Q: The target is cathepsin E from Clonorchis sinensis: MLGVYNPRVNLPAFGDGHLGLGHPDVERKLTDFSILDVMSSNNMINYKRFTLFCVCSTHRNNLEPDARIVFGSHASVNPRAFHMVPLVAFRGSWKLHILSLGTPTGPISQRLLVGMLDSTSWLSKLSVAHAETVNTGLGAQKSGNLYVVDCNRMDQMPILRIALDGAQFDLHPRAYIQQDVVEGRMRCFSSIVPDPAVKSGGMILGMTFMEHFIITFDQQQRKMGFQQRVC

The starting nanobody, numbered sequentially, is: QVQLQESGGGLVQAGGSLRLSCAASAAISDDEEMGWYRQAPGKERAAAAAAFGDGSTAAADSVKGRFTISRDNAKNTVYLQMNSLKPEDTAVYYCAALGGWYSDDDYWGQGTQVTVSS

Computed backbone of the complex, before any changes:
Amino acid sequence: MLGVYNPRVNLPAFGDGHLGLGHPDVERKLTDFSILDVMSSNNMINYKRFTLFCVCSTHRNNLEPDARIVFGSHASVNPRAFHMVPLVAFRGSWKLHILSLGTPTGPISQRLLVGMLDSTSWLSKLSVAHAETVNTGLGAQKSGNLYVVDCNRMDQMPILRIALDGAQFDLHPRAYIQQDVVEGRMRCFSSIVPDPAVKSGGMILGMTFMEHFIITFDQQQRKMGFQQRVC
Amino acid sequence: QVQLQESGGGLVQAGGSLRLSCAASAAISDDEEMGWYRQAPGKERAAAAAAFGDGSTAAADSVKGRFTISRDNAKNTVYLQMNSLKPEDTAVYYCAALGGWYSDDDYWGQGTQVTVSS
Repeated sequence: MLGVYNPRVNLPAFGDGHLGLGHPDVERKLTDFSILDVMSSNNMINYKRFTLFCVCSTHRNNLEPDARIVFGSHASVNPRAFHMVPLVAFRGSWKLHILSLGTPTGPISQRLLVGMLDSTSWLSKLSVAHAETVNTGLGAQKSGNLYVVDCNRMDQMPILRIALDGAQFDLHPRAYIQQDVVEGRMRCFSSIVPDPAVKSGGMILGMTFMEHFIITFDQQQRKMGFQQRVC
Repeated sequence: QVQLQESGGGLVQAGGSLRLSCAASAAISDDEEMGWYRQAPGKERAAAAAAFGDGSTAAADSVKGRFTISRDNAKNTVYLQMNSLKPEDTAVYYCAALGGWYSDDDYWGQGTQVTVSS
């Protein structure tokens, strides 16, 4: 039986890893256990893979958006539609190399990063210093713990280019700028925030990143697949 | 604390080859990344290739298939074999040993000039 899970509810936590979706592996002997291994051993799936279809946060007029998780192989998931990126070989369940962050005119960050997808984090996170470098290079201004943009000039912000090992994705400003209302006023801010707990070589890719992709998590080939979509 | 020393840069004609070496003064943790960054005149420094402690590698698209990185942990050394060099490969090449997921310790070499003439 193929499992489908609605990500509008909180994903269940399983020990140190939420279905392998983003918690760092802190003990190597426990990293060989995953929900996919358990499901495969119990004949619940035919292939150690799951595919995440996140709800777009900007679909305010959708009554019940159709978000889901598909386990194993399924006709609704075409593996050839994905740009496949190798996993980092150790030190994490779902980590990948980020080769650059920048714009179409060139990189902003001069640092090779290890990225982790974390479905429990709304926003993406960088070290304090790198968050400042990236956000100021995109044209955002520091305001407390956030990097803000004039909402009337949001569409004038550059394209954010994210280069992975074997794939590159361009995010328009509406994809990396979040909006909320504070004291009756619209606030526009970068979805990439500083976090003192994040090391200089690390990046957390949160739900504001993940929502722009259909993401396949292939434990059998040790790869992650990305198919960009419009939110 | 850890010092990185590059060698092997120089002048080469287009289509030629160079091999860069980077020796570290002390052992580098297997969760740290060793690699090569390059900075062309008037441009930002960018990653060219990296070798990780688990033996995996990554390379920028612009050098894939032409540059090969290797790491010898016993010698605390990383090598960059550069083949089929093009004038746009002209840059200062920096060796780096960068902190991984658990460390903020980053080390950089002084840089070595690579010049590719047409």

A: All structures here, and all verdicts on whether binding rises, falls or holds, are computed rather than measured.

Q: The first trial changes the binder's glutamate 33 to serine in CDR1 and phenylalanine 52 to alanine in CDR2. Glu33 grazes target Leu112 and Val114; Phe52 rests against target His97. Is this a gain-of-binding variant?

A: Yes, it is predicted to gain binding and becomes the baseline. Ser33 hydrogen-bonds to His97, and the binder's Ala50 now contacts Leu112. Smaller side chains may let this face sit closer, though neither substitution is tested alone.

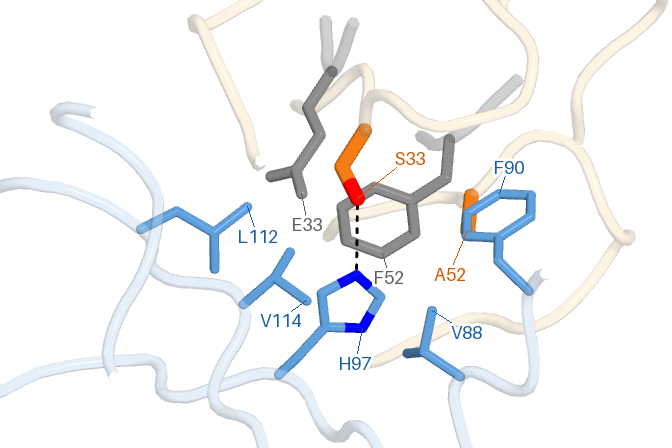
Glutamate 33 to serine and phenylalanine 52 to alanine near target His97 and Leu112, with old side chains gray, new ones orange and target residues blue. Each close-up shows one of several predicted models, with close polar atoms joined by dashes; a bond that most other predictions lack is treated as absent in the text.

Q: Next come aspartate 31 to glutamate and, in CDR3, serine 103 to alanine. Asp31 forms a salt bridge with target Arg91; Ser103 brushes target Lys199 and Ser200. How well does this bind?

A: Probably about as well as before, so the baseline stays. Glu31 keeps the charge and the bridge, and Ala103 makes the same light contacts.

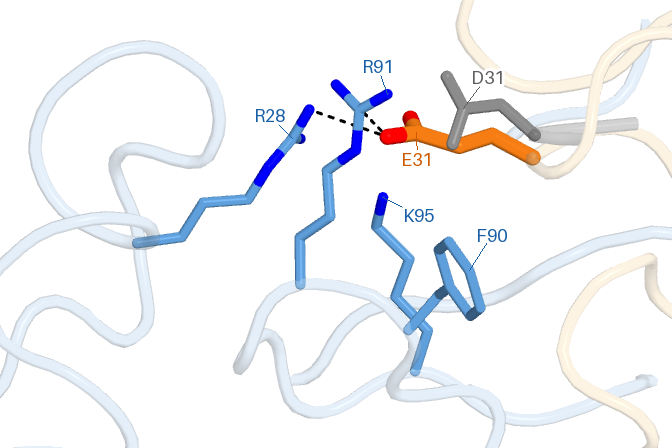
Aspartate 31 to glutamate, with target Phe90 and Arg91.

Q: Is alanine 52 to tyrosine, with tyrosine 102 to alanine, neutral? Ala52 lightly touches target Val88 and His97, and Tyr102 skims target Lys95 and Lys199.

A: No, it is predicted to be strongly detrimental, with no reliable pose. A ring at 52 may crowd His97, but losing Tyr102 could also matter.

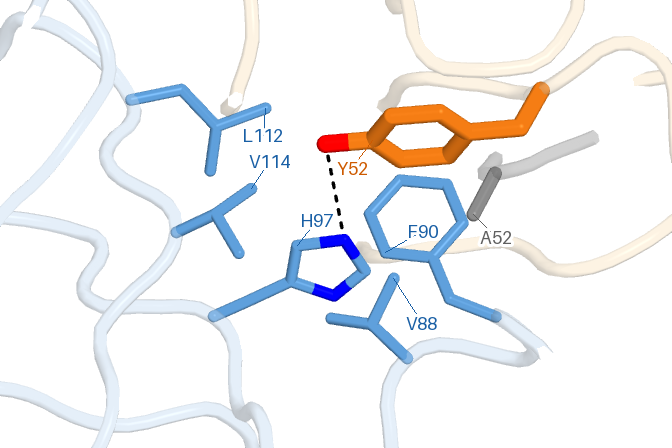
Alanine 52 to tyrosine, with target Val88 and His97.

Q: Consider alanine 58 to leucine and aspartate 104 to glutamine. Ala58 lies against target His97 and Asp165; Asp104 contacts target Lys199 and hydrogen-bonds to target Ser200. Does this bind less well than the baseline?

A: Yes, far less well in the prediction, which yields no dependable complex. Leucine may not fit, and glutamine removes a negative charge beside Lys199.

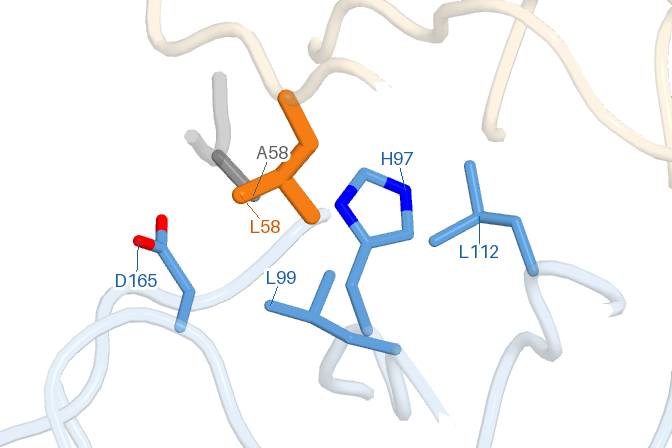
Alanine 58 to leucine, with target His97, Leu99 and Asp165.

Q: Do glycine 53 to tryptophan and glycine 100 to histidine gain binding? Gly53 has no lasting target contact; Gly100 grazes target Lys199, Gly201 and Gly202.

A: No, predicted binding is neutral, and neither is kept. Trp53 still finds no partner. His100 lies along target residues 112 to 114 and hydrogen-bonds to the Gly201 and Gly202 backbone, but these extra contacts bring no net benefit.

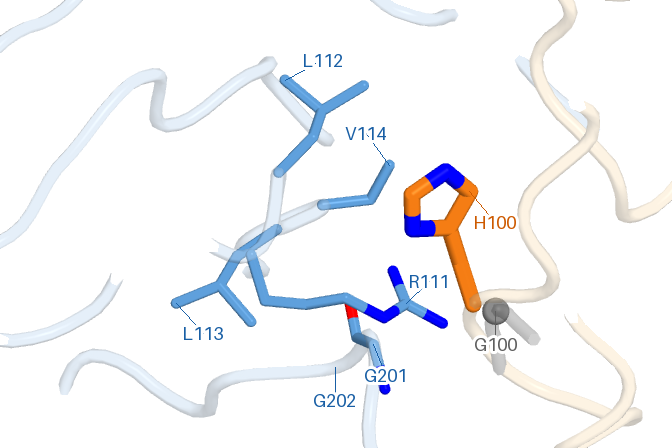
Glycine 100 to histidine, with target Leu112, Val114, Gly201 and Gly202.

Q: Take serine 56 to tryptophan with glycine 100 to glutamate. Ser56 brushes target Leu87, Val88 and His97; Gly100 sits by the target's Gly201 loop. How well does this bind?

A: Probably far less well; no convincing pose emerges. Position 100 tolerates histidine, so size alone seems an unlikely problem there. Burying a charge, or crowding at 56, might be responsible.

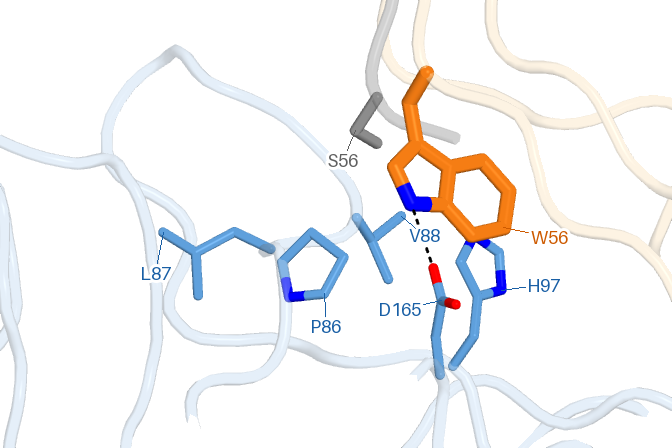
Serine 56 to tryptophan, with target Leu87, Val88 and His97.

Q: Is aspartate 30 to glutamine, with tyrosine 102 to arginine, neutral? Asp30 just reaches target Phe90, and Tyr102 skims target Lys95 and Lys199.

A: Yes, neutral by prediction, and the baseline stands. Gln30 still grazes Phe90. Arg102 approaches the like-charged target Arg91 without evident cost, perhaps because its flexible side chain can adjust.

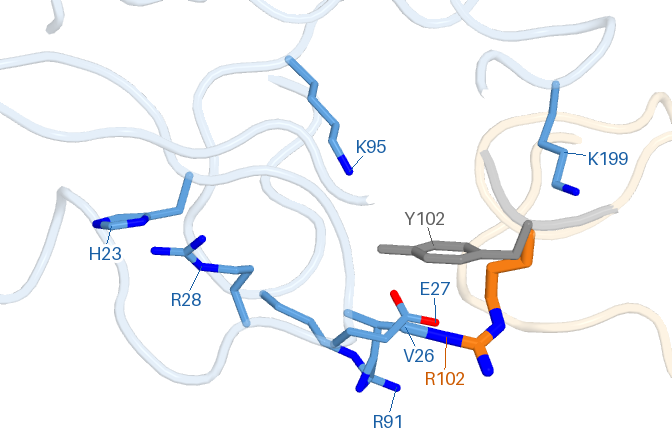
Tyrosine 102 to arginine, with target Arg91, Lys95 and Lys199.

Q: With serine 29 to histidine and aspartate 30 to phenylalanine, is binding weaker? Ser29 makes no steady target contact, and Asp30 only brushes target Phe90.

A: No, it is expected to bind just as well, and the baseline is unchanged. Neither ring engages the target, suggesting these positions are peripheral. The binder's Asp31 loses its bridge to Arg91 without apparent penalty.

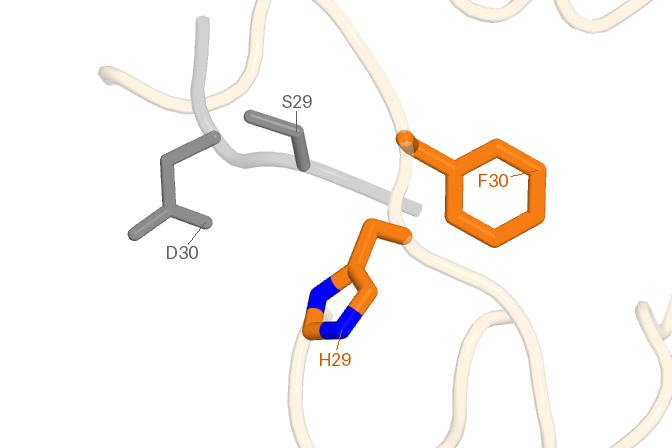
Serine 29 to histidine and aspartate 30 to phenylalanine, with the old binder laid onto the new pose and no target residue close enough to draw.

Q: Do serine 33 to glycine and alanine 59 to proline gain binding? Ser33 hydrogen-bonds to target His97; Ala59 lightly touches target Leu99 and Asp165.

A: No, the pair is predicted to lose binding heavily, leaving no trustworthy pose. Glycine lacks serine's hydroxyl, and proline restricts the backbone and removes its hydrogen-bond donor. Either could hurt.

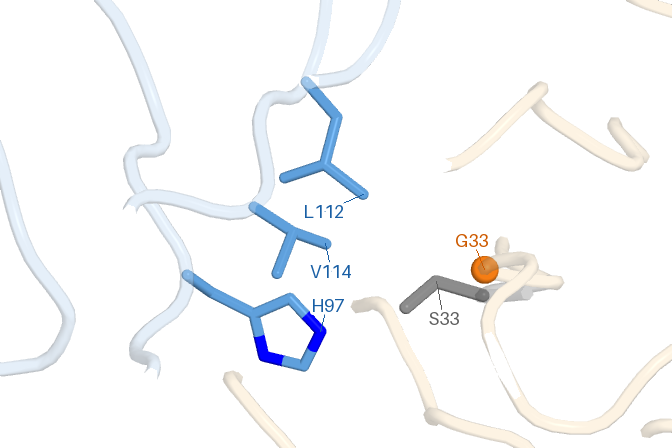
Serine 33 to glycine, laid onto the earlier design's pose, with target His97, Leu112 and Val114.

Q: Now tyrosine 102 to aspartate joins serine 103 to threonine. Both old residues graze target Lys199, with Tyr102 also near Lys95 and Ser103 near Ser200. How well does this bind?

A: Probably far better, and it becomes the baseline. Asp102 forms a salt bridge with target Arg91, while Thr103 only brushes Lys199. Elsewhere, the binder's Ala59, Asp61 and Lys64 engage target Gly166. An acid plausibly suits this basic patch, though threonine's share is unresolved.

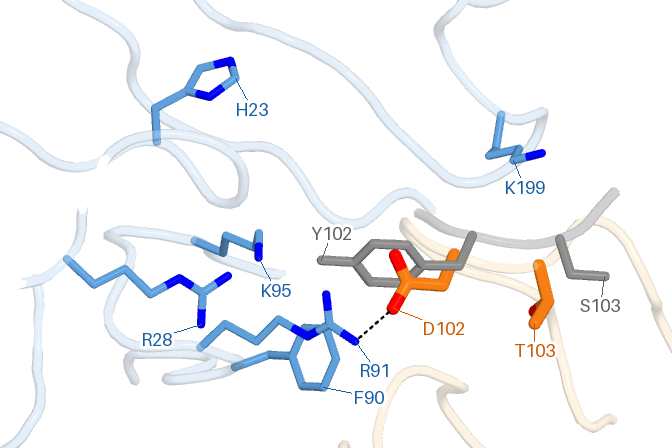
Tyrosine 102 to aspartate and serine 103 to threonine, with target Arg91, Lys95 and Lys199.

Q: Is reverting alanine 52 to phenylalanine and threonine 103 to serine neutral? Ala52 now rests on target Val88, and Thr103 skims target Lys199.

A: No, it is predicted to be very detrimental. Phe52 returns to target His97, and the binder loses the Ser33 bond to His97, the Ala50 contact with Leu112 and an Asp54 bridge to Arg222. This again suggests crowding at 52, although Ser103 may contribute.

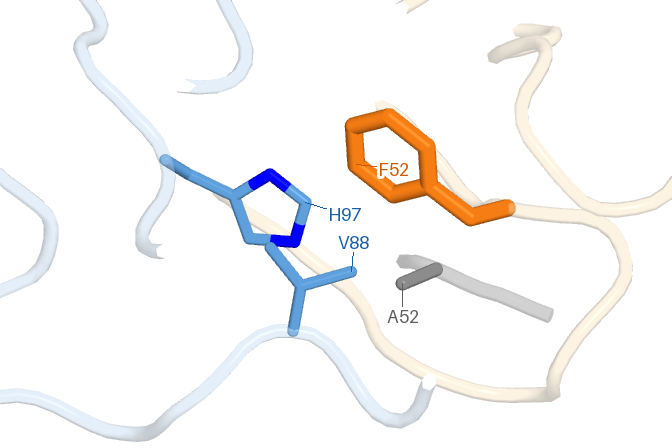
Alanine 52 to phenylalanine, with target Val88 and His97.

Q: Do alanine 50 to tyrosine and tryptophan 101 to glutamine weaken binding? Ala50 sits against target His97 and Leu112. Trp101 nestles among target Lys95, Val114, Met116, Met203 and Ile204, hydrogen-bonding to Val114's backbone.

A: Yes, predicted binding is much weaker, with no credible pose. Glutamine probably cannot fill that largely hydrophobic pocket, and tyrosine may be too big at 50.

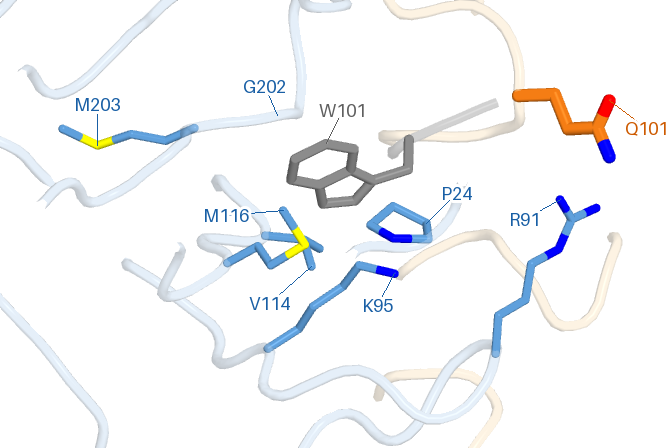
Tryptophan 101 to glutamine, laid onto the earlier design's pose, with target Lys95, Val114, Met116 and Met203.

Q: Do threonine 57 to valine and glycine 99 to asparagine gain binding? Thr57 grazes target Pro86, His97 and Asp165; Gly99's backbone hydrogen-bonds to target Arg111.

A: No, a large loss is predicted, and the pose is uncertain. Valine removes a hydroxyl, while asparagine may disturb a backbone shape that needs glycine.

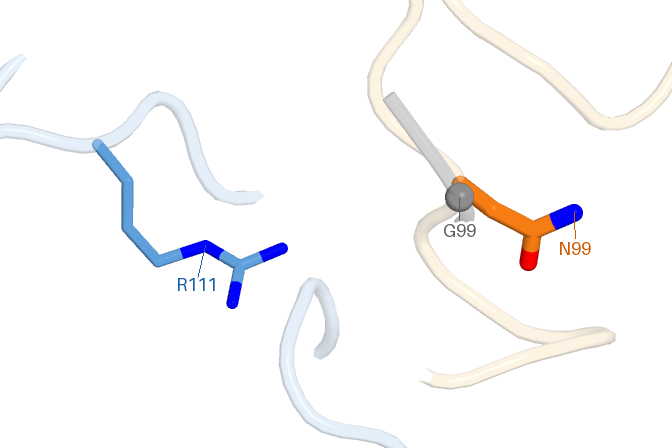
Glycine 99 to asparagine, with target Arg111.

Q: After aspartate 30 to arginine and aspartate 31 to leucine, how well does it bind? Asp30 brushes target Phe90, and Asp31 lies against it.

A: Probably far less well. Arg30 still grazes Phe90, while Leu31 loses contact. Position 30 tolerates uncharged replacements, so removing both acids and adding a positive charge near target Arg91 may be the problem.

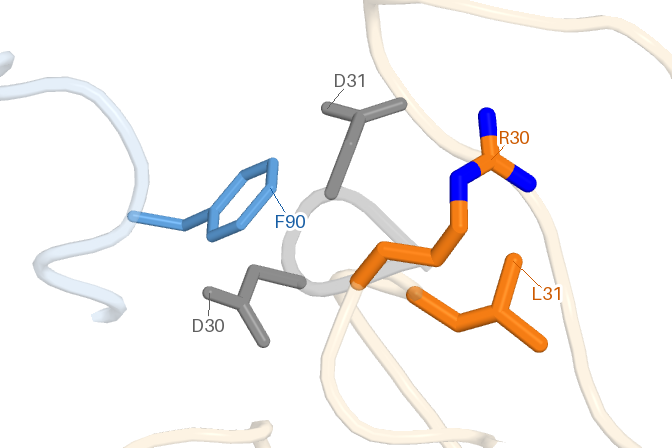
Aspartate 30 to arginine and aspartate 31 to leucine, with target Phe90.

Q: Is threonine 57 to serine, with leucine 98 to asparagine, neutral? Thr57 skims target Pro86, His97 and Asp165; Leu98 rests on target Arg111 and Leu112.

A: No, it is predicted to be beneficial and becomes the baseline. Ser57 keeps the same light contacts, and Asn98 lies against Arg111, adding a hydrogen bond from its backbone. The binder's Tyr37 now packs against target Leu112, and Ala47 and Ala58 against Leu99, suggesting that the pair allows a closer fit.

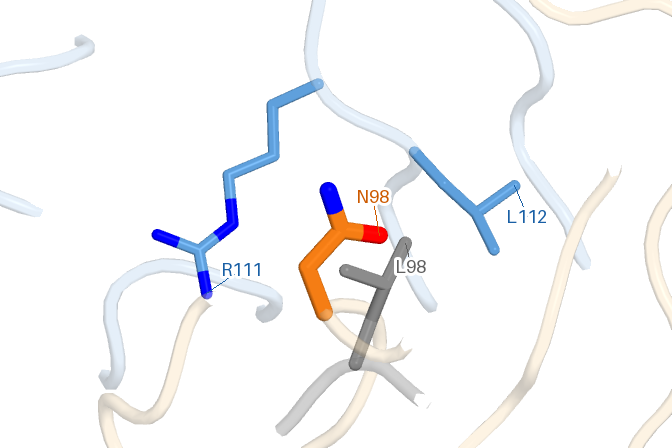
Leucine 98 to asparagine, with target Arg111 and Leu112.

Q: Which design is best overall?

A: That last one, predicted to bind far better than the start. It carries Ser33, Ala52, Ser57, Asn98, Asp102 and Thr103: QVQLQESGGGLVQAGGSLRLSCAASAAISDDESMGWYRQAPGKERAAAAAAAGDGSSAAADSVKGRFTISRDNAKNTVYLQMNSLKPEDTAVYYCAANGGWDTDDDYWGQGTQVTVSS

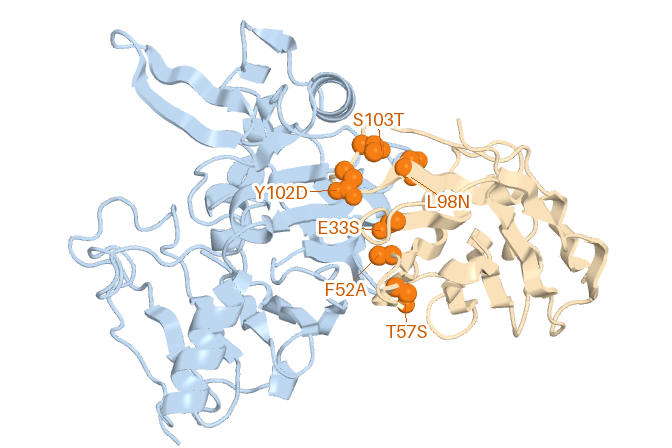
The final complex, with the target pale blue, the binder pale orange and side chains that differ from the start as orange spheres.

Q: What does this target want from a binder?

A: The predictions favor small side chains facing target His97, Leu99 and Leu112: alanines at binder positions 50, 52 and 58, and a hydrogen-bonding serine at 33. They retain Trp101 in the pocket around target Val114 and Met203, and favor Asn98 against target Arg111.

Acids appear to suit the basic surroundings of target Arg91 and Lys199, at binder positions 31, 102 and 104, although Asp102's bridge is not a steady contact in the final model. The binder's framework also contributes, with Tyr37 on target Leu112 and Lys64 paired with target Asp165.

The predictions disfavor bulk at 50, 52, 56 and 58, proline at 59, replacing Gly99 or Trp101, and stripping both acids from 30 and 31. Because every trial pairs two substitutions, each single-position preference remains an inference.